The target is a NUDIX hydrolase from Listeria, and the sequence used here may represent just one domain of it. Its binding site spans several strands bearing basic side chains and a tryptophan, together with a neighboring helix and loop that offer leucines, aspartates and exposed backbone.

Target sequence: MKRSIHVQAFVYNEKKDEILIVRNRNLAWAFPGGHVEANQTMEEALASIVKEQTNIDIEIESILHCKERRATWEHVCTFVFRAKPVGEMIATSSDDNIFRVKWIPIPLADDLLPIDQLSLNELVRSEGVLYENYT

Starting design, a 75-residue minibinder: GFIKVFQVTIGKYLAIAYWDEDYGDFELVVKELERPDDKDAAIIIPFKDVSEVTEENIRKVLKENLEKIVKVNRQ

The predicted pose of the binder on its target:
């Protein structure tokens, strides 16, 4: 059985009421994210992944949501972080797997993202829980 | 931005067509209603004219690309 930690970023631009979404070719729109390598913390992985996938620098604020999926060949825990963008807001990707990157208004994003999760308005309103990493 | 152009349910799939203003084409976002935790697929609709974005053409595109959409669940 393969066990992994995945991270996703709910990158919310409060001024425009927009979030950052990415799409691989042939996949649905999703939050920027990926798996955490053995040699990095979740914070390091998330910042690096978001930068590579979107060119956006972020400040991680909290953990909003934890999802667990156990299937025949894998066991995945996913942590969804609230983050705010810092610096330049021009979203582009240097990750070959990312086909498109967009800032999109919350109402439109609800239609584009997978059906099953917490509503985006709930994520906007949630403070989450403190993330601390000890090294 | 995006402009929603058309929405249809075909079997277990919800298909939503958008005009992508930033990239200048139509996108078909496909959601699998029976497996909401699995990855949905988005495919590029080959249409350049809004008159081609119809239920009939979307059904054809979905059938032609269904195997690509389903492949994301393979391990």
């Amino acid at each position: 059985m393969k066990r992994s930690i995945h991270v996703q970023a709910f990158v919310y631009n409060e001024k425009k009421d927009e979030i950052l979404i990415v799409r691989n070719r042939n996949l649905a729109w999703a939050f920027p994210g990926g798996h955490v390598e053995a040699n990095q913390t979740m914070e390091e992985a998330l910042a690096s992944i978001v930068k590579e996938q979107t060119n956006i620098d972020i400040e991680i604020e909290s953990i909003l949501h934890c999802k667990e999926r156990r299937a025949t060949w894998e066991h995945v825990c996913t942590f969804v972080f609230r983050a705010k963008p810092v610096g330049e807001m021009i979203a582009t990707s240097s990750d070959d797997n990312i086909f498109r990157v967009k800032w999109i208004p919350i109402p439109l994003a609800d239609d584009l993202l997978p059906i099953d999760q917490l509503s985006l308005n709930e994520l906007v309103r949630s403070e989450g829980v403190l993330y601390e990493n000890y090294t | 931005g995006f402009i929603k152009v058309f929405q249809v349910t075909i079997g277990k799939y919800l298909a939503i067509a958008y005009w992508d203003e930033d990239y200048g084409d139509f996108e078909l976002v496909v959601k699998e209603l029976e497996r909401p935790d699995d990855k949905d697929a988005a495919i590029i609709i080959p249409f350049k004219d809004v008159s081609e974005v119809t239920e009939e053409n979307i059904r054809k595109v979905l059938k032609e690309n269904l195997e690509k959409i389903v492949k994301v669940n393979r391990q």

All structures and effects on binding described here came from a predictive model, and none was measured at the bench. Each variant was ranked against the reference, the best design up to that round.

In the starting model, the binder's acidic D20, D22, D25 and E27 faced the target's basic R23, R100 and K102. The binder's F2 and Y18 met the hydrophobic surface around target L112, while its K4 and K31 reached target D111.

## Round 1: D22Y and Y23H

D22Y with Y23H came out far behind in the prediction and was dropped. In the reference, binder D22 formed a salt bridge with target K102, and binder Y23 lay against target R100. The variant could not be placed reliably. Losing a negative charge beside this basic patch may have hurt, but either substitution could have been responsible.

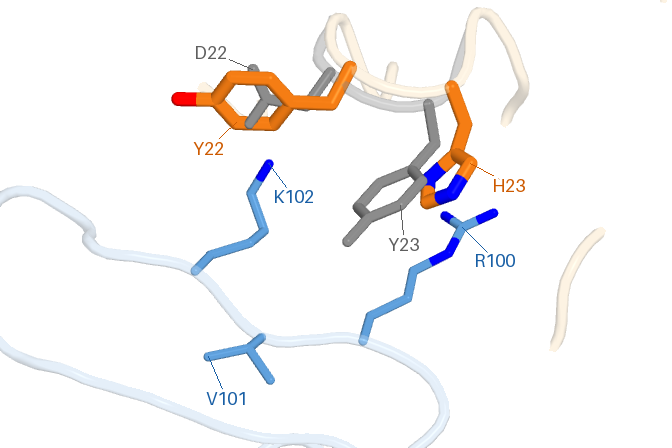
D22Y and Y23H laid onto the reference pose, with old side chains gray, new ones orange and target R100, V101 and K102 blue. Each close-up shows one of several predicted models, with close polar atoms joined by dashes; the text follows the consensus of the predictions, so the two can differ.

## Round 2: D25W and A42W

Together, D25W and A42W were predicted to destabilize the complex severely, and neither was kept. Binder D25 had paired with target R100, while binder A42 had nestled against target R23 and hydrogen-bonded to it through the backbone. No trustworthy pose emerged, so lost charge and crowding by the tryptophans remained only plausible explanations.

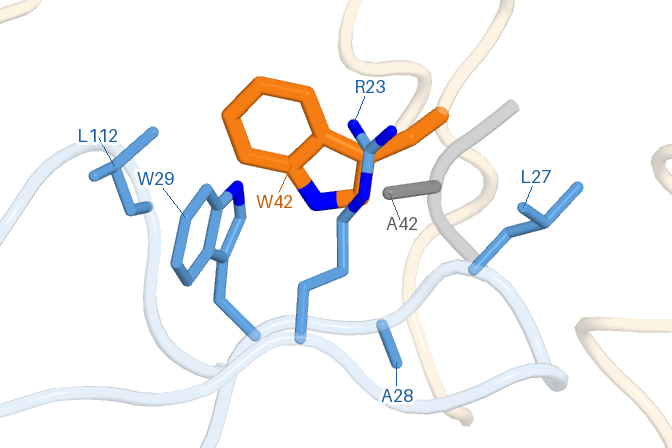
A42W among target R23, L27, A28, W29 and L112.

## Round 3: F2Y and A41Q

F2Y with A41Q came out about level in the prediction, so the reference stood. Binder Y2 retained the phenylalanine's contacts, reached target L108 and hydrogen-bonded to target W29. Binder Q41 bonded to the backbone of target N26, where alanine had only grazed target A28. Such bonds may gain little because they replace bonds to water.

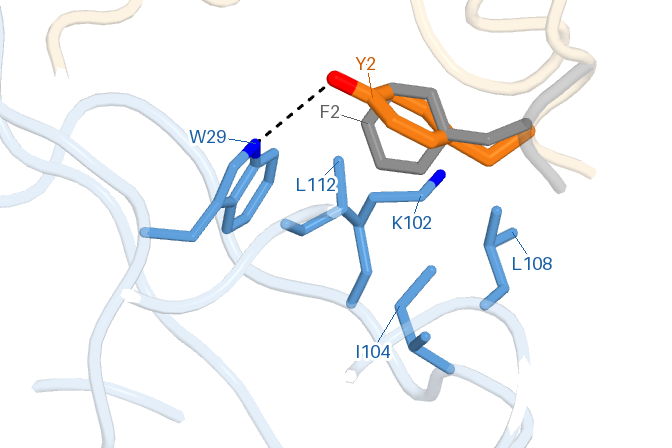
F2Y beside target W29, K102, I104, L108 and L112.

## Round 4: K68Q

K68Q left predicted binding essentially unchanged and was not carried forward. On the binder's helix, lysine had only brushed target N26, whereas glutamine rested against it and hydrogen-bonded to its backbone. This contact apparently contributed little.

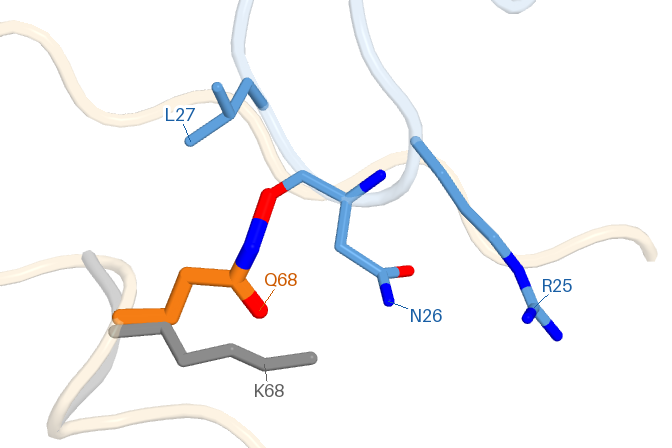
K68Q near target R25, N26 and L27, with the old binder laid onto the new pose.

## Round 5: D20Y

D20Y made the design less likely to bind, by the model, and was dropped. From the binder's second strand, D20 had formed salt bridges with target R100 and K102. The variant's placement was uncertain, but a bulky, neutral ring probably could not replace a carboxylate between these positive charges.

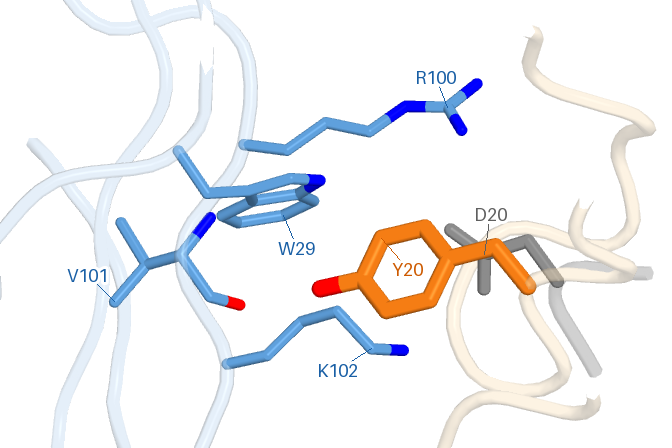
D20Y laid onto the reference pose, near target W29, R100 and K102.

## Round 6: E27L and D37E

The variant carrying E27L and D37E was predicted to bind far more weakly and was set aside. Binder E27 had formed salt bridges with target R23 and R100 and a hydrogen bond with target W29, while binder D37 had no lasting partner. The model settled on no dependable pose. Leucine cannot make those polar interactions, which made E27L the likelier cause, though it was not tested alone.

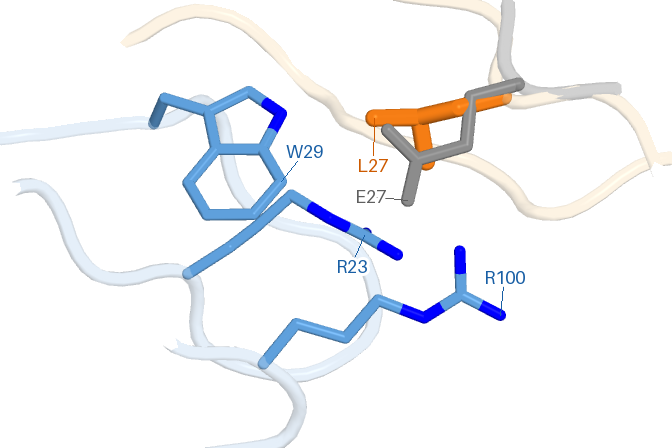
E27L laid onto the reference pose, facing target R23, W29 and R100.

## Round 7: F2Y and K31E

With F2Y and K31E, the design was about as likely to bind as before, by the model, and the reference stayed. Binder Y2 again hydrogen-bonded to target W29, but binder E31 lost the lysine's bond to the backbone of target D111. The binder shifted, and its K4 salt bridge to target D111 was among the further losses. The contacts did not explain why this cost so little.

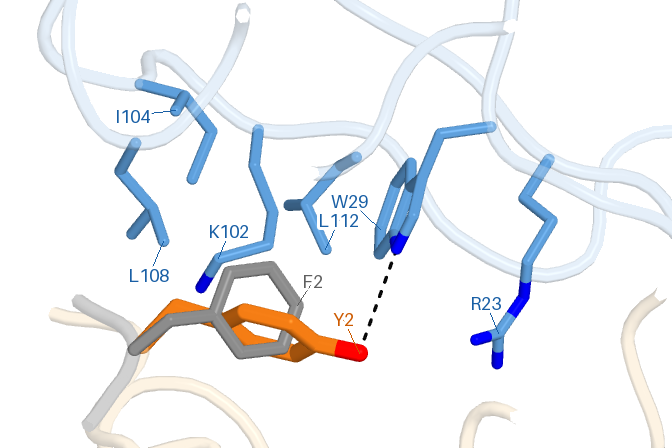
F2Y with target R23, W29, K102, I104, L108 and L112.

## Round 8: D40S

D40S came out ahead in the prediction and entered the reference. In a binder loop, D40 had made a backbone-to-backbone hydrogen bond with target A28, whereas serine only skimmed target L27, A28 and P114. No new bond accounted for the gain. Removing a charge from these largely nonpolar surroundings may have helped.

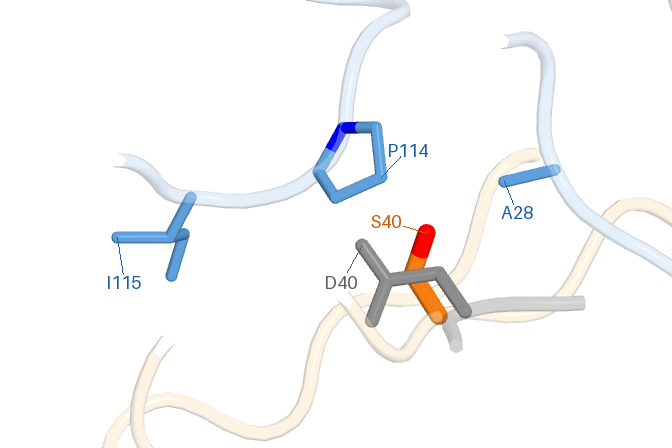
D40S near target A28, P114 and I115.

## Round 9: Y18F and D37G

Y18F and D37G were together predicted to stabilize the complex, and both were carried forward. Binder F18 lay against target L108, D111 and L112, where tyrosine had met only the last. Binder position 37 still lightly brushed target P114 and I115, but neighboring binder D38 gained a salt bridge with target K67. Either a snugger hydrophobic fit or a more flexible loop could have been responsible.

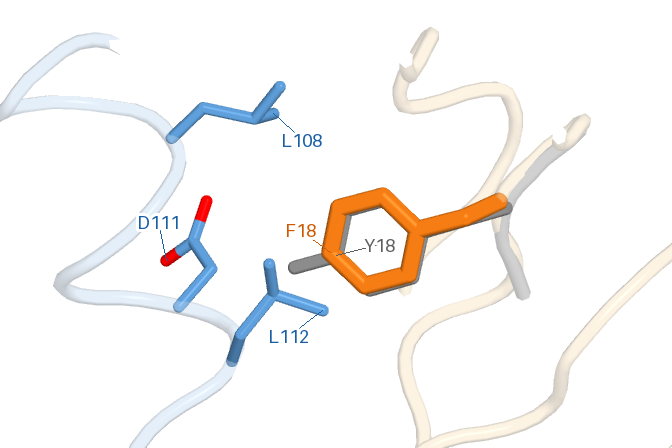
Y18F against target L108, D111 and L112.

## Round 10: Y23T and K31E

Y23T with K31E fell behind in the prediction and was dropped. Binder T23 still touched target R100, as tyrosine had. Binder K31, however, had by now been hydrogen-bonding to the backbone of target D110, D111 and L113, and glutamate held no stable contact there. The binder moved, losing the salt bridge to target K67. The lysine's larger role in this reference might explain the contrast with round 7, although the accompanying substitution also differed.

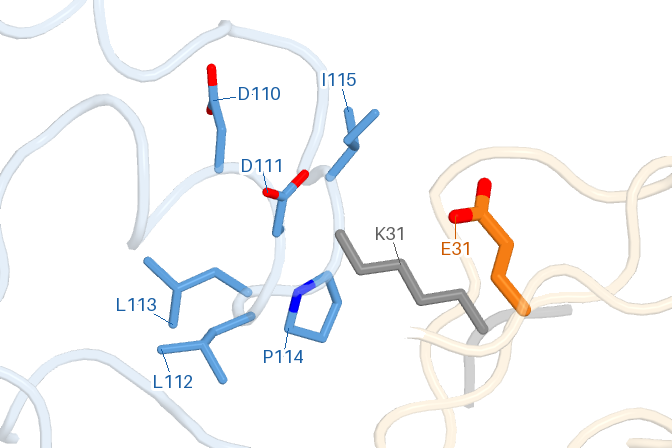
K31E beside the target stretch from D110 to I115.

## Round 11: I16R and S40V

Combining I16R and S40V made no clear difference to predicted binding, and neither was kept. Binder R16 added a salt bridge and a hydrogen bond to target D111, which isoleucine had simply rested against. Binder V40 exchanged serine's bond to the backbone of target L112 for a backbone bond with target W29. Meanwhile, binder K31 lost its hydrogen bonds, so gains and losses may have canceled.

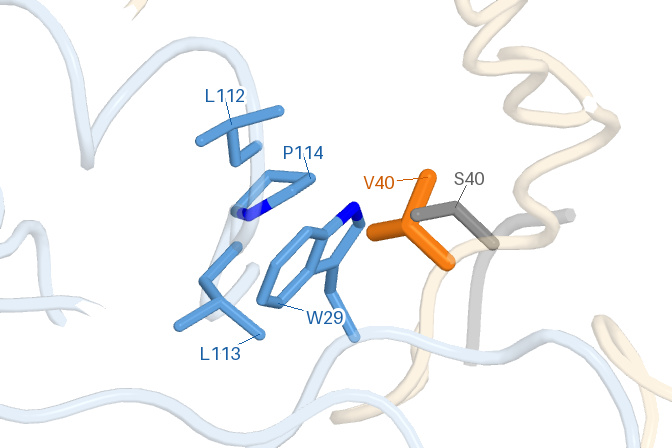
S40V among target W29, L112, L113 and P114.

## Round 12: S40T and A42S

S40T plus A42S was predicted to bind more weakly, leaving the reference unchanged. Binder T40 added bonds to the backbone of target W29 and L113. Binder S42 kept alanine's backbone bonds and added hydrogen bonds to target R23 and W29, but neither it nor binder E27 fitted closely against that arginine any longer. Burying hydroxyl groups may have cost more than their bonds returned.

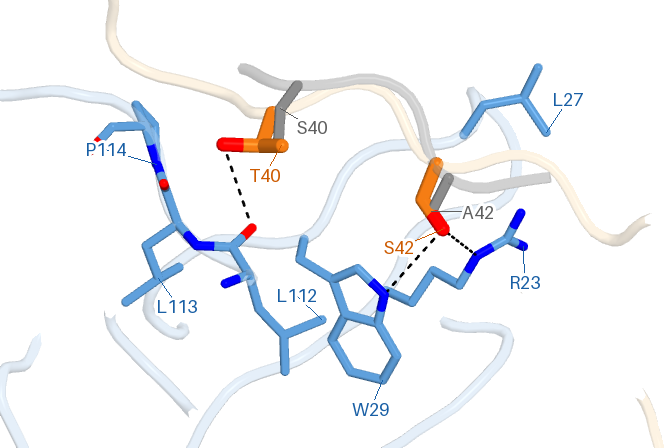
S40T and A42S with target R23, L27, W29, L112 and L113.

## Round 13: K39R and A42L

By the model, K39R with A42L was less likely to bind, and the pair was dropped. Binder K39 had leaned on target A28, whereas arginine approached the like-charged target R69. Binder L42 touched target R23, L27 and A28 but lost alanine's backbone hydrogen bonds. Charge repulsion and a displaced fourth strand were both possible causes.

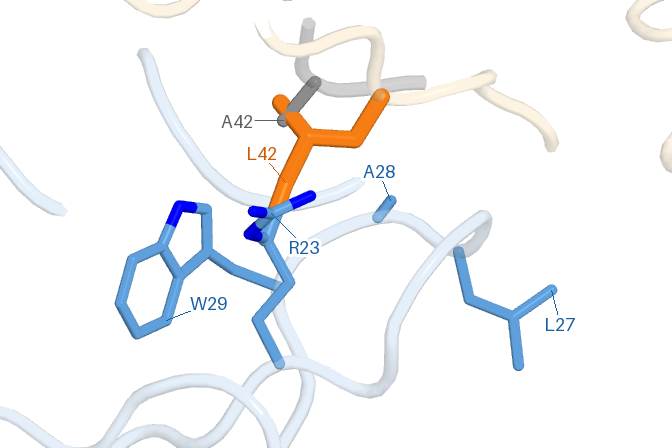
A42L beside target R23, L27, A28 and W29.

## Round 14: S40F and A42V

S40F and A42V were jointly predicted to destabilize the complex and were not retained. Binder F40 replaced serine's hydrogen bond with nonpolar contact along target A28 and L112 to P114. Binder V42, like leucine before it, lost the backbone bonds to target R23 and L27. The added bulk may have held the chains apart.

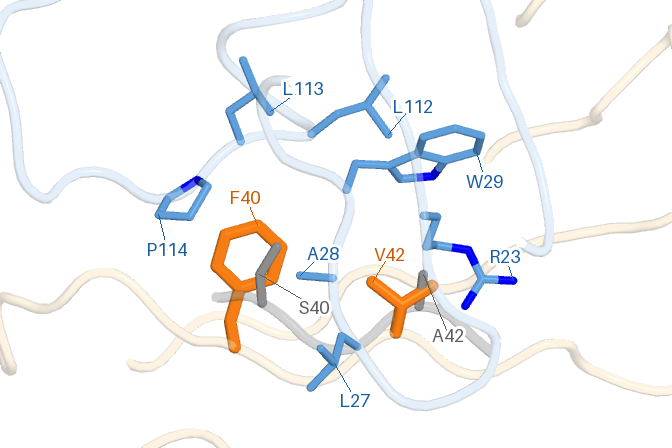
S40F and A42V with target R23, L27, A28, L112 and P114.

## Round 15: F2W and K31T

The prediction put F2W with K31T far behind, and the reference stood. Binder W2 touched the same target residues as phenylalanine. Binder T31 only grazed target P114, giving up the lysine's hydrogen bonds to the target backbone. That loss was the more visible one, but strain from the larger tryptophan could not be excluded.

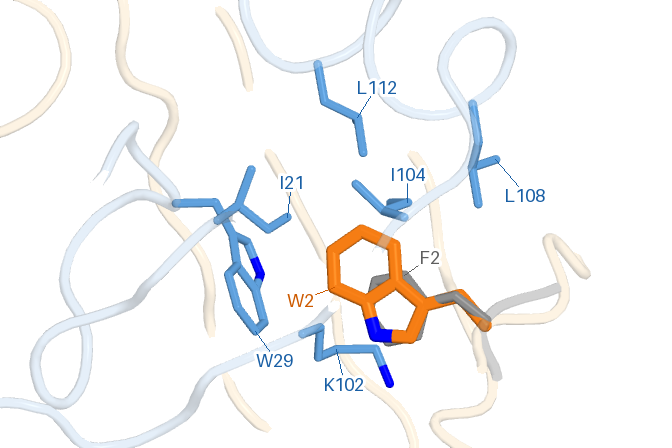
F2W among target I21, W29, K102, I104, L108 and L112.

## Round 16: K31F

K31F alone was predicted to weaken binding and was dropped. The ring lay along target D111 to P114 but could not reproduce the lysine's hydrogen bonds. Binder D38 also lost its salt bridge, and binder A42 its bond to target R23. Backbone carbonyls at the end of a helix generally favor a positive hydrogen-bond donor, which probably made lysine the better match.

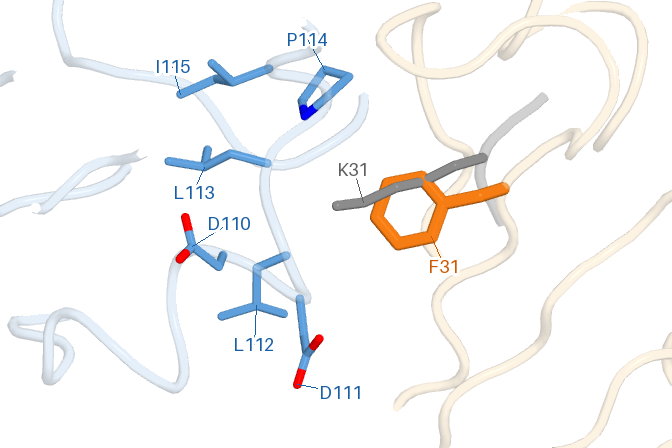
K31F alongside the target stretch from D110 to I115.

## Round 17: F2M and E27D

With F2M and E27D, the design was predicted to bind more tightly and became the reference. Binder M2 kept phenylalanine's contacts with target W29, K102, I104 and L112, though not L108. Binder D27 still bonded to target R23 and W29 but no longer to R100. Binder I44 gained close contact with target R23 as binder A42 lost it, and binder S40 settled against target P114. A flexible methionine or a shorter acid may have eased the fit, but the contacts did not establish why.

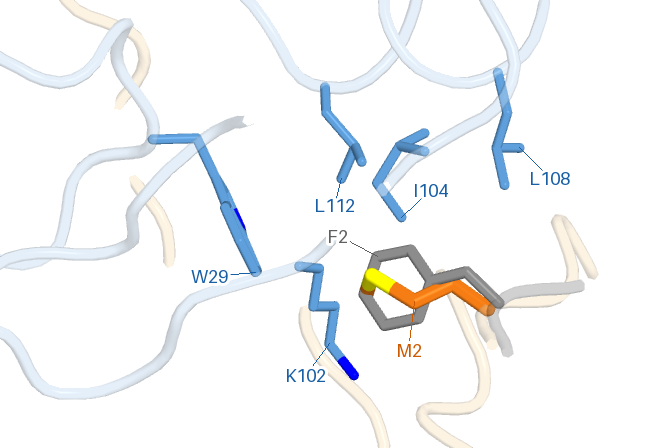
F2M with target W29, K102, I104, L108 and L112.

## What the predictions favored

The round 17 design was the best overall. Carrying F2M, Y18F, E27D, D37G and D40S, it came out far ahead of the start in the prediction, with a confidently modelled interface.

Final sequence: GMIKVFQVTIGKYLAIAFWDEDYGDFDLVVKELERPGDKSAAIIIPFKDVSEVTEENIRKVLKENLEKIVKVNRQ

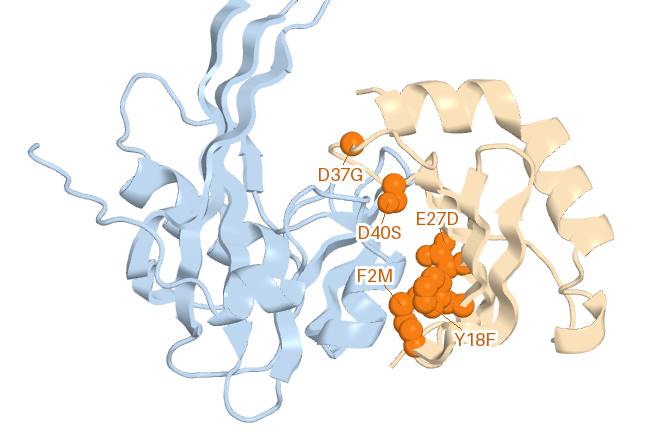
The whole final complex, with the target pale blue, the binder pale orange and side chains that differ from the start as orange spheres.

The predictions favored acids at binder positions 20, 22, 25 and 27, facing target R23, R100 and K102. Every variant that removed one fell behind, although only position 20 was tested alone. Hydrophobic side chains at binder positions 2 and 18, methionine and phenylalanine in the best design, covered the surface around target W29, I104, L108 and L112. Lysine at binder position 31 suited the backbone at the end of the target's helix.

Where the chains ran close, the model preferred small binder residues, with serine at 40 and alanine at 42. Every replacement of that alanine fell behind, though always alongside another substitution. The predictions argued against stripping the acidic patch, crowding the fourth strand or sacrificing the lysine's hydrogen bonds, and extra polar contacts were no guarantee of a gain.